# Nanobody variants against a putative pterin-4-alpha-carbinolamine dehydratase

The nanobody covers two adjoining surfaces of its target, a putative pterin-4-alpha-carbinolamine dehydratase: a loop rich in charged residues, and a set of strands that mix aromatic, aliphatic and charged side chains. All structures and effects on binding described here come from computational prediction, and none is measured.

Target sequence: MTEKLSDTARKTMLEPLFATGWEMVEGRDALKKSFNFKHFNAAFGWMTRVAMFAEKWDHHPEWFNVYNRVDVVLTTHDVGGLSTLDAKLARKMDGLAGLTGNS

Starting nanobody: QLQLVESGGGLVQPGGSLRLSCAASGFTFSVSHSAWVRQPHGKGLEYIAQIDEINGGAYYSDSVKGRFTISRDNAKNTLYLQMNSLKPEDTAMYYCAKSGWTRSGYKSYKGQGTQVTVSS

Co-folded model of the target and the binder:
């Protein structure tokens, strides 16, 4: 069962994400980040690869794409805030974009 | 013009109640979220309550769960926070926040706040 992050888990799991460009949404228990790619095919290809993990983990982002930009918001609806699944998907998004490892 | 205007704060004794209101105007989000956050003097913002505008579900921080109730009147475009069994630890500036997707991305707005002071 997915649970909302404890205060301790928030420090451990979110601080590394802030270092890679994630931010808290002001007034919502959610993470946000904008990803910029070279062109549309790169952005959409990245979204397609992310979508495979989102479906595998049954945890899907809120996101918006225009040309080479993808704006992302992550939160866990069922618990009304951030969970470990949000942090997990955020790390995967970074990795697929080449911030911590290439795919 | 986009505006969030909080009201209803004040001085109250421990154990008392207050009801905060937040009037919203000028917002056109396709999907949005509404919340109350607070900032005790000299401390960071604390997320305390939210309402999901799609399913109507309300979520609370552990520090206020059971004592505070968030609600919304869509016809008046107004968000409420009913605060019962108030404690000195609830003393803070209270802000309403509204966020959502726009054509230019995800946007967040916070009002100027209303002060709540709980003391004998």
């Amino acid at each position: 069962m997915t649970e909302k992050l404890s205060d301790t888990a928030r420090k451990t799991m979110l601080e590394p994400l802030f270092a890679t460009g994630w931010e808290m949404v002001e007034g919502r228990d959610a993470l946000k980040k904008s990803f910029n790619f070279k062109h549309f095919n790169a952005a959409f290809g990245w979204m397609t690869r992310v979508a495979m993990f989102a479906e595998k983990w049954d945890h899907h982002p809120e996101w918006f794409n225009v040309y080479n930009r993808v704006d992302v918001v992550l939160t866990t609806h069922d618990v009304g805030g951030l969970s470990t699944l949000d942090a997990k998907l955020a790390r995967k998004m970074d990795g697929l974009a080449g911030l911590t490892g290439n795919s | 013009q986009l505006q969030l205007v909080e009201s209803g704060g004040g001085l109250v004794q421990p154990g008392g109640s207050l009801r905060l209101s937040c009037a919203a105007s000028g917002f056109t989000f396709s999907v949005s979220h509404s919340a109350w956050v607070r900032q005790p003097h000299g401390k960071g913002l604390e997320y305390i309550a939210q309402i999901d505008e799609i399913n109507g579900g309300a979520y609370y921080s552990d520090s206020v769960k059971g004592r505070f109730t968030i609600s919304r009147d869509n016809a008046k475009n107004t968000l409420y926070l009913q605060m019962n069994s108030l404690k000195p630890e609830d003393t803070a500036m209270y802000y309403c926040a509204k966020s959502g997707w726009t054509r230019s991305g995800y946007k967040s707005y916070k009002g100027q706040g209303t002060q709540v002071t709980v003391s004998s």

Numbering is sequential along each chain and follows no antibody scheme. At the start, binder His33, Tyr47, Ala97, Ser108 and Lys110 meet the target loop from Glu26 to Asp29. Binder Trp101 lies on the strands, and binder Tyr106 spans both surfaces. The starting design is the first lead.

## Round 1: Glutamate in place of His33, isoleucine in place of Arg103

These two mutations give a predicted loss. Binder His33, in CDR1, rests against target Arg28 and hydrogen-bonds to it, while binder Arg103, in CDR3, only grazes target Phe64. Although glutamate could in principle pair with arginine, the variant cannot be placed reliably, and neither mutation can be singled out.

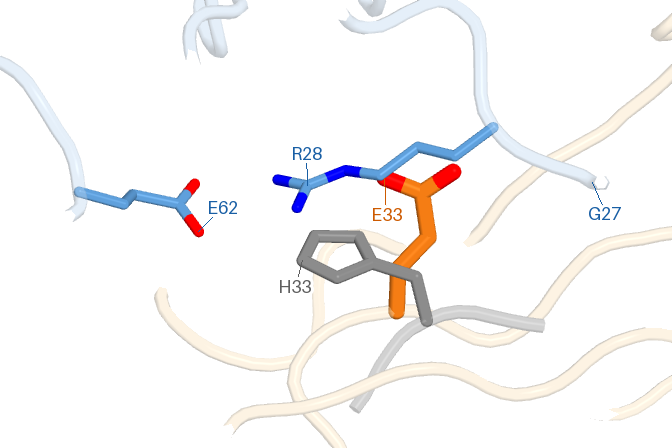
Glutamate (orange) in place of binder His33 (gray), with target Gly27, Arg28 and Glu62 (blue). Only one of the repeated predictions is pictured each time, with dashes for its possible hydrogen bonds; the text follows the consensus of the predictions, so the two can differ.

## Round 2: Phenylalanine in place of Ala35

The calculation strongly disfavors phenylalanine here. Binder Ala35, just after CDR1, lightly touches target Gly27. The variant has no dependable pose, plausibly because a ring does not fit beneath the target loop.

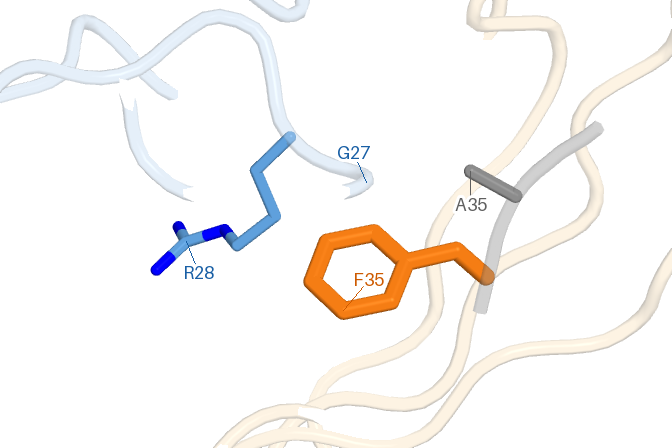
Phenylalanine in place of binder Ala35, with target Gly27 and Arg28.

## Round 3: Tyrosine in place of His33

Tyrosine comes out ahead in the prediction and is carried forward. It packs against target Arg28 without histidine's hydrogen bond, suggesting that an aromatic face suits this arginine. Elsewhere, binder Tyr59 gains a hydrogen bond to the backbone of target Val79, and the backbone of binder Arg103 gains one to target Arg69. Binder Trp101 loses its bond to target Glu62.

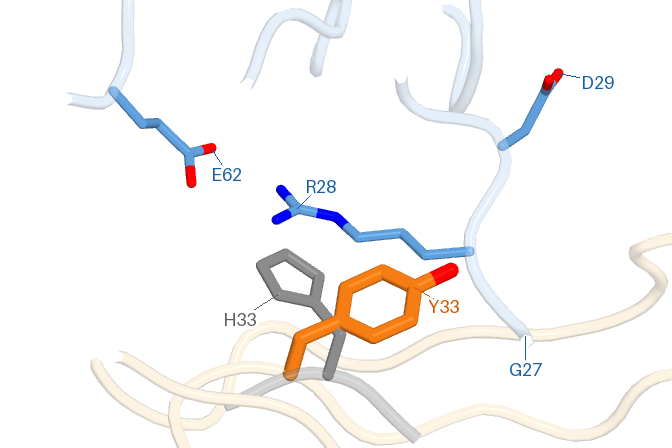
Tyrosine in place of binder His33, with target Gly27, Arg28, Asp29 and Glu62.

## Round 4: Phenylalanine in place of Trp101

This CDR3 mutation brings a predicted gain and joins Tyr33 in the current lead. Phenylalanine keeps tryptophan's contacts with target Glu62, Trp63, Phe64, Asp71 and Val73, giving up only Val72. The smaller ring may fit the strands more comfortably, and the hydrogen bond to target Glu62 is already absent.

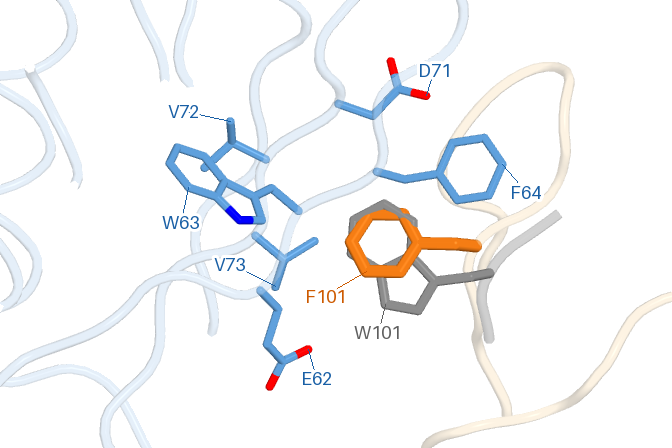
Phenylalanine in place of binder Trp101, with target Glu62 to Phe64 and Asp71 to Val73.

## Round 5: Phenylalanine in place of Tyr106

Removing this CDR3 hydroxyl causes a large predicted loss. The ring still lies against target Val25 and Val73, but the hydrogen bond to target Arg28 disappears, as does the packing of binder Ser108 against target Glu26. The hydroxyl probably helps hold CDR3 against the target loop.

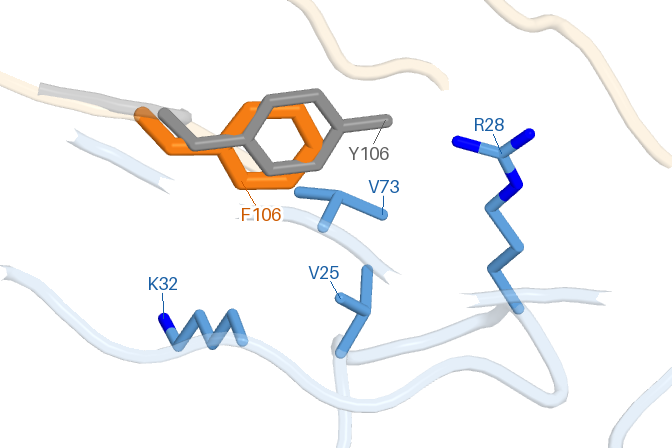
Phenylalanine in place of binder Tyr106, with target Val25, Arg28, Lys32 and Val73.

## Round 6: Asparagine in place of Phe101

Asparagine falls behind the current lead in the prediction. Of the broad patch that phenylalanine covers, it reaches only target Phe64. A short, polar amide appears unable to replace the ring's flat surface.

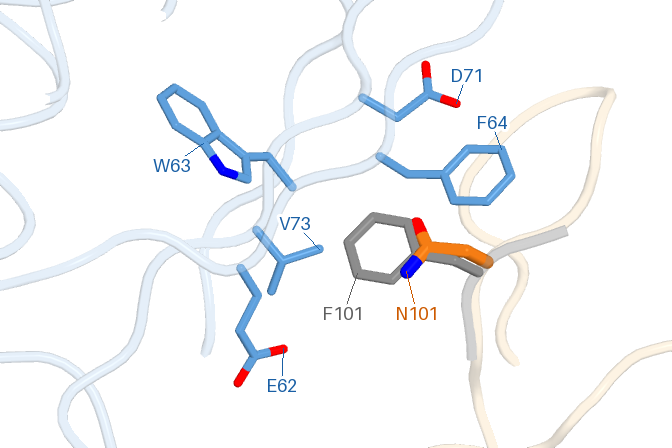
Asparagine in place of binder Phe101, with target Glu62, Trp63, Phe64, Asp71 and Val73.

## Round 7: Tyrosine in place of Phe101, histidine in place of Tyr106

The pair is heavily disfavored by the calculation. It alters both the ring on the target strands and the residue linking target Val25, Val73 and Arg28. No reliable complex emerges, so this round cannot apportion the loss.

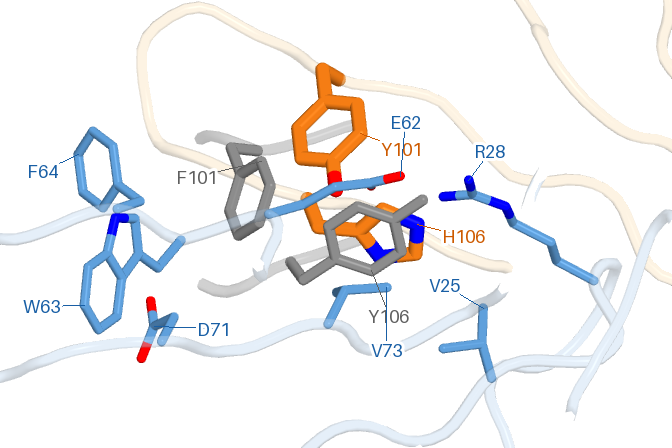
Tyrosine in place of binder Phe101 and histidine in place of binder Tyr106, with target residues including Val25, Arg28, Phe64 and Val73.

## Round 8: Threonine in place of Tyr33, valine in place of Phe101

A large predicted loss follows these mutations. Short, branched side chains replace the rings that meet target Arg28 and the strands, and the binder's placement becomes uncertain. Reduced packing at either site could be responsible.

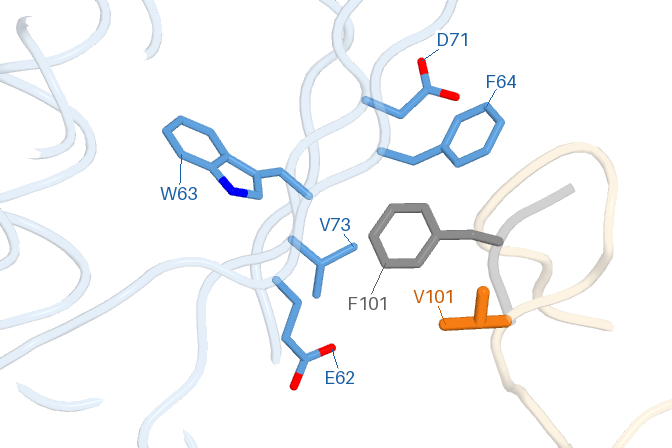
Valine in place of binder Phe101, with target Glu62, Trp63, Phe64, Asp71 and Val73.

## Round 9: Glutamate in place of both Tyr33 and Ser104

The two glutamates come out behind in the prediction. Binder Glu33 still lies against target Arg28 but forms no salt bridge, and binder Glu104, like serine, only brushes target Arg69. Burying charge without pairing it may be costly, though the two effects are not separated.

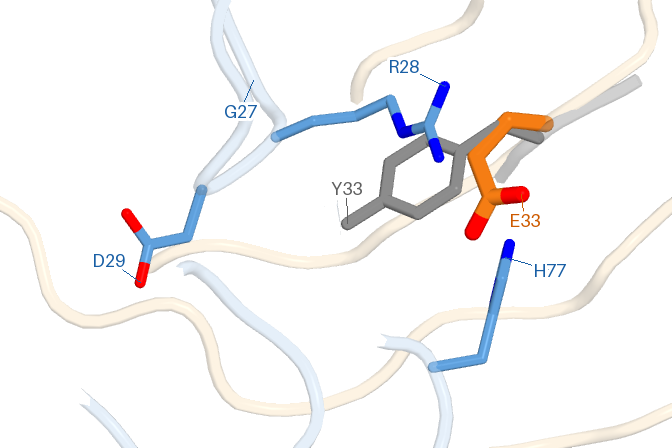
Glutamate in place of binder Tyr33, with target Gly27, Arg28, Asp29 and His77.

## Round 10: Aspartate in place of Tyr33, valine in place of Phe101

This combination lands far behind the current lead in the prediction. The rings facing target Arg28 and the strands are again removed, and no trustworthy pose results. Valine is shared with round 8 but is not tested alone, so its part remains uncertain.

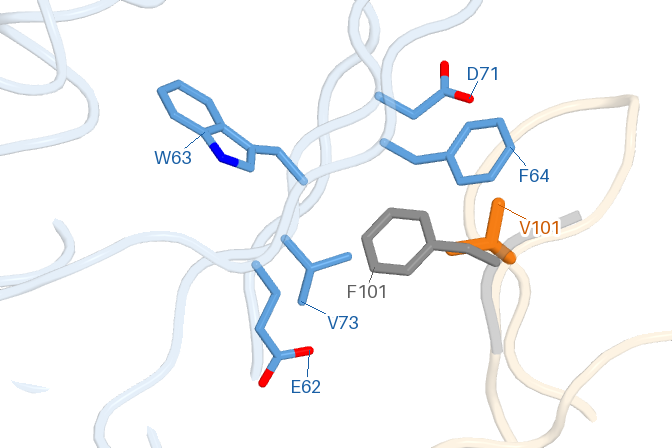
Valine in place of binder Phe101, laid onto the earlier design's pose, with target Glu62, Trp63, Phe64, Asp71 and Val73.

## Round 11: Threonine in place of Asn55, lysine in place of Gly57

The calculation favors this CDR2 pair, and both mutations enter the current lead. Neither position touches the target consistently before or after the change, so the contacts do not explain the gain.

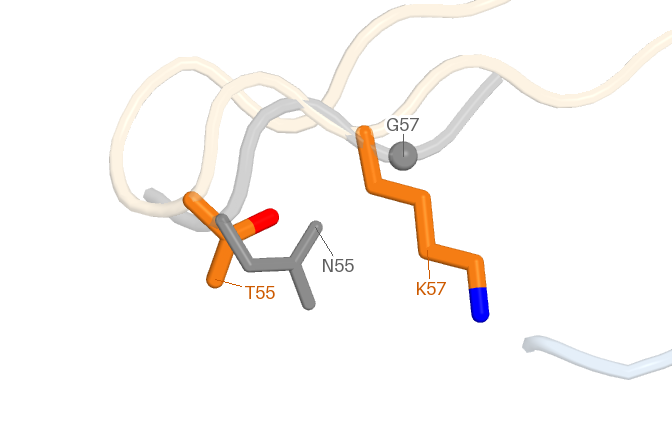
Threonine in place of binder Asn55 and lysine in place of binder Gly57, with no target residue near enough to draw.

## Round 12: Alanine in place of Tyr106

Alanine produces a large predicted loss, and the variant lacks a reliable pose. A methyl group presumably replaces neither the ring's packing against target Val25 and Val73 nor the hydrogen bond to target Arg28.

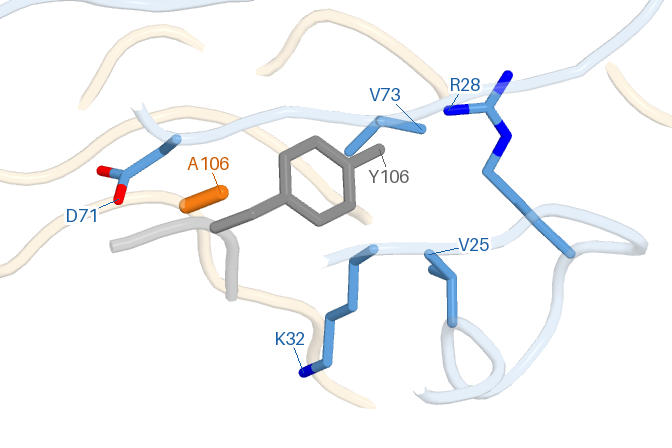
Alanine in place of binder Tyr106, with target Val25, Arg28, Lys32, Asp71 and Val73.

## Round 13: Serine in place of Ala35

Serine is disfavored by the calculation. It adds a hydrogen bond to the backbone of target Gly27, which alanine merely grazes, but that bond may not repay the cost of burying a hydroxyl. Together with round 2, this suggests a small, nonpolar site.

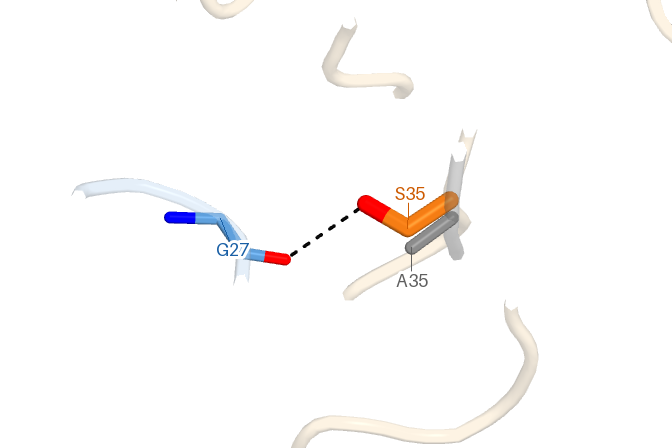
Serine in place of binder Ala35, with target Gly27.

## Round 14: Tryptophan in place of Phe101, methionine in place of Ser108

Together these mutations give a large predicted loss, with no dependable placement. Binder Ser108 sits against target Glu26 and hydrogen-bonds to its backbone, an arrangement that the longer methionine may crowd. Tryptophan already trails phenylalanine in round 4, so both mutations may contribute.

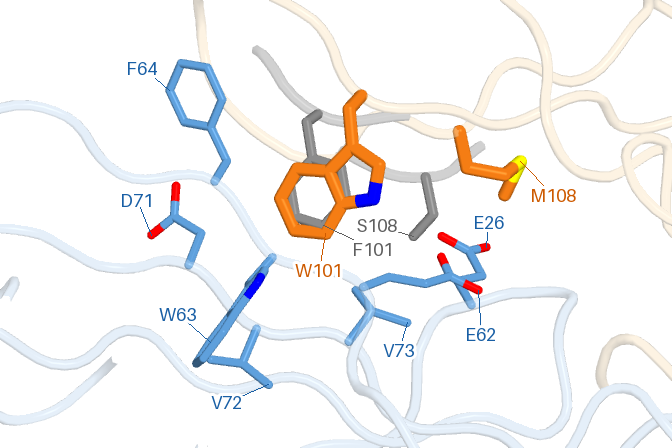
Tryptophan in place of binder Phe101 and methionine in place of binder Ser108, with target residues including Glu26, Glu62, Phe64 and Val73.

## Round 15: Methionine in place of Arg103

Methionine leaves the prediction essentially level and is not carried forward. The hydrogen bond to target Arg69 persists, as it comes from the binder's backbone. New packing against target Phe64 and Val66 brings no evident advantage.

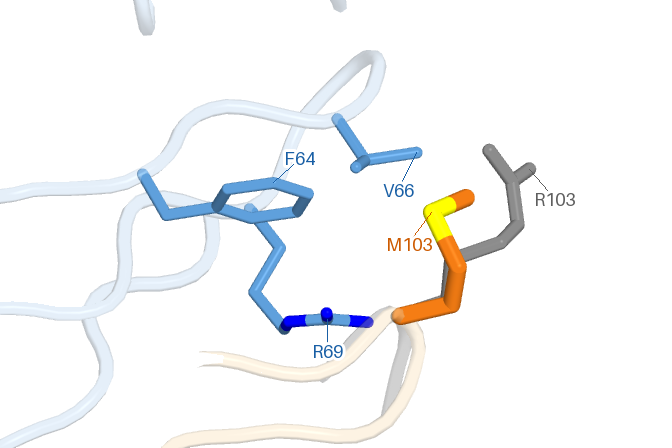
Methionine in place of binder Arg103, with target Phe64, Val66 and Arg69.

## Round 16: Tyrosine in place of Phe101

On its own, tyrosine comes out far behind in the prediction. It retains contact with target Phe64 and Val73 but loses Glu62, Trp63 and Asp71. The added hydroxyl may find no room and displace the ring.

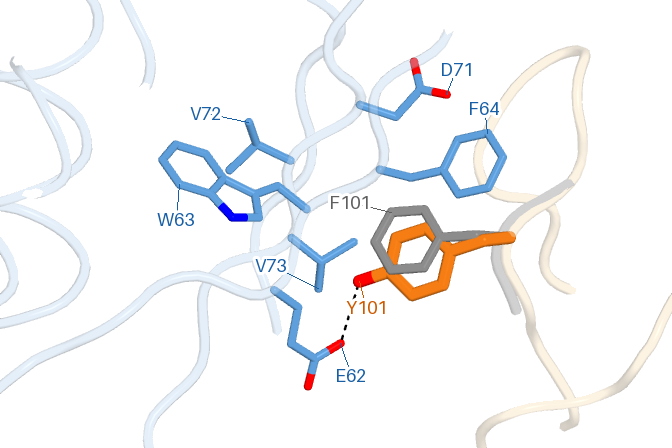
Tyrosine in place of binder Phe101, with target Glu62 to Phe64 and Asp71 to Val73.

## Round 17: Tryptophan in place of Tyr106

Tryptophan is strongly disfavored by the calculation, and its pose is uncertain. The bulkier indole probably cannot both sit on target Val25 and Val73 and reproduce tyrosine's hydrogen bond to target Arg28.

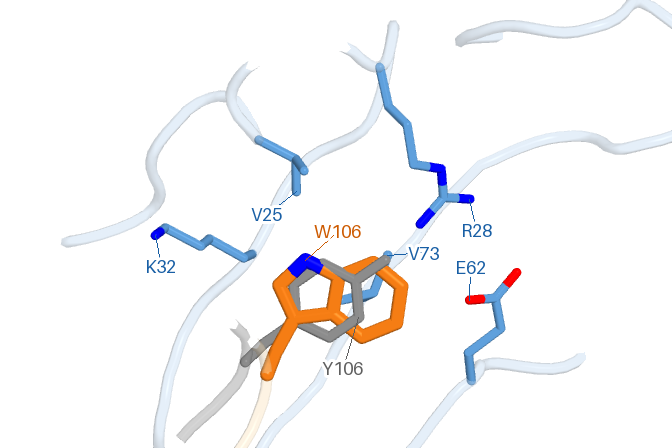
Tryptophan in place of binder Tyr106, with target Val25, Arg28, Lys32, Glu62 and Val73.

## The highest-ranked design

The lead from round 11 ranks best, with a large predicted gain over the start. It carries tyrosine in place of His33, threonine in place of Asn55, lysine in place of Gly57 and phenylalanine in place of Trp101, and its interface is modelled with confidence.

Final nanobody: QLQLVESGGGLVQPGGSLRLSCAASGFTFSVSYSAWVRQPHGKGLEYIAQIDEITGKAYYSDSVKGRFTISRDNAKNTLYLQMNSLKPEDTAMYYCAKSGFTRSGYKSYKGQGTQVTVSS

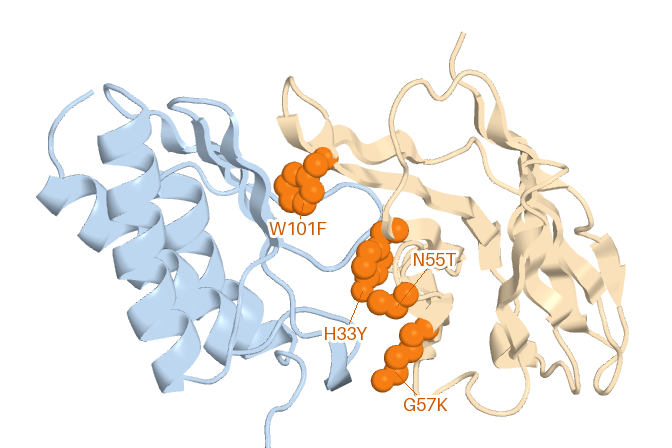
The final complex, with the target pale blue, the binder pale orange and the side chains that differ from the start as orange spheres.

## What the predictions favor

Two CDR3 rings carry much of the predicted interface. Binder position 101 favors phenylalanine on the target strands over tryptophan, asparagine and tyrosine. Binder position 106 favors tyrosine, whose ring meets target Val25 and Val73 while its hydroxyl bonds to target Arg28. Adding a hydroxyl to the first ring or removing it from the second brings a large predicted loss.

Along the target loop, the predictions favor tyrosine at binder position 33 and alanine at 35, with binder Tyr47, Ala97, Ser108 and Lys110 supplying further contacts. Binder position 103 accepts arginine or methionine, and Thr55 and Lys57 are favored as a pair for reasons that remain unclear. The calculations argue against bulk or a hydroxyl at position 35 and against shrinking the CDR3 rings. Acidic residues near the target's arginines, tried only in double mutants, bring no predicted gain.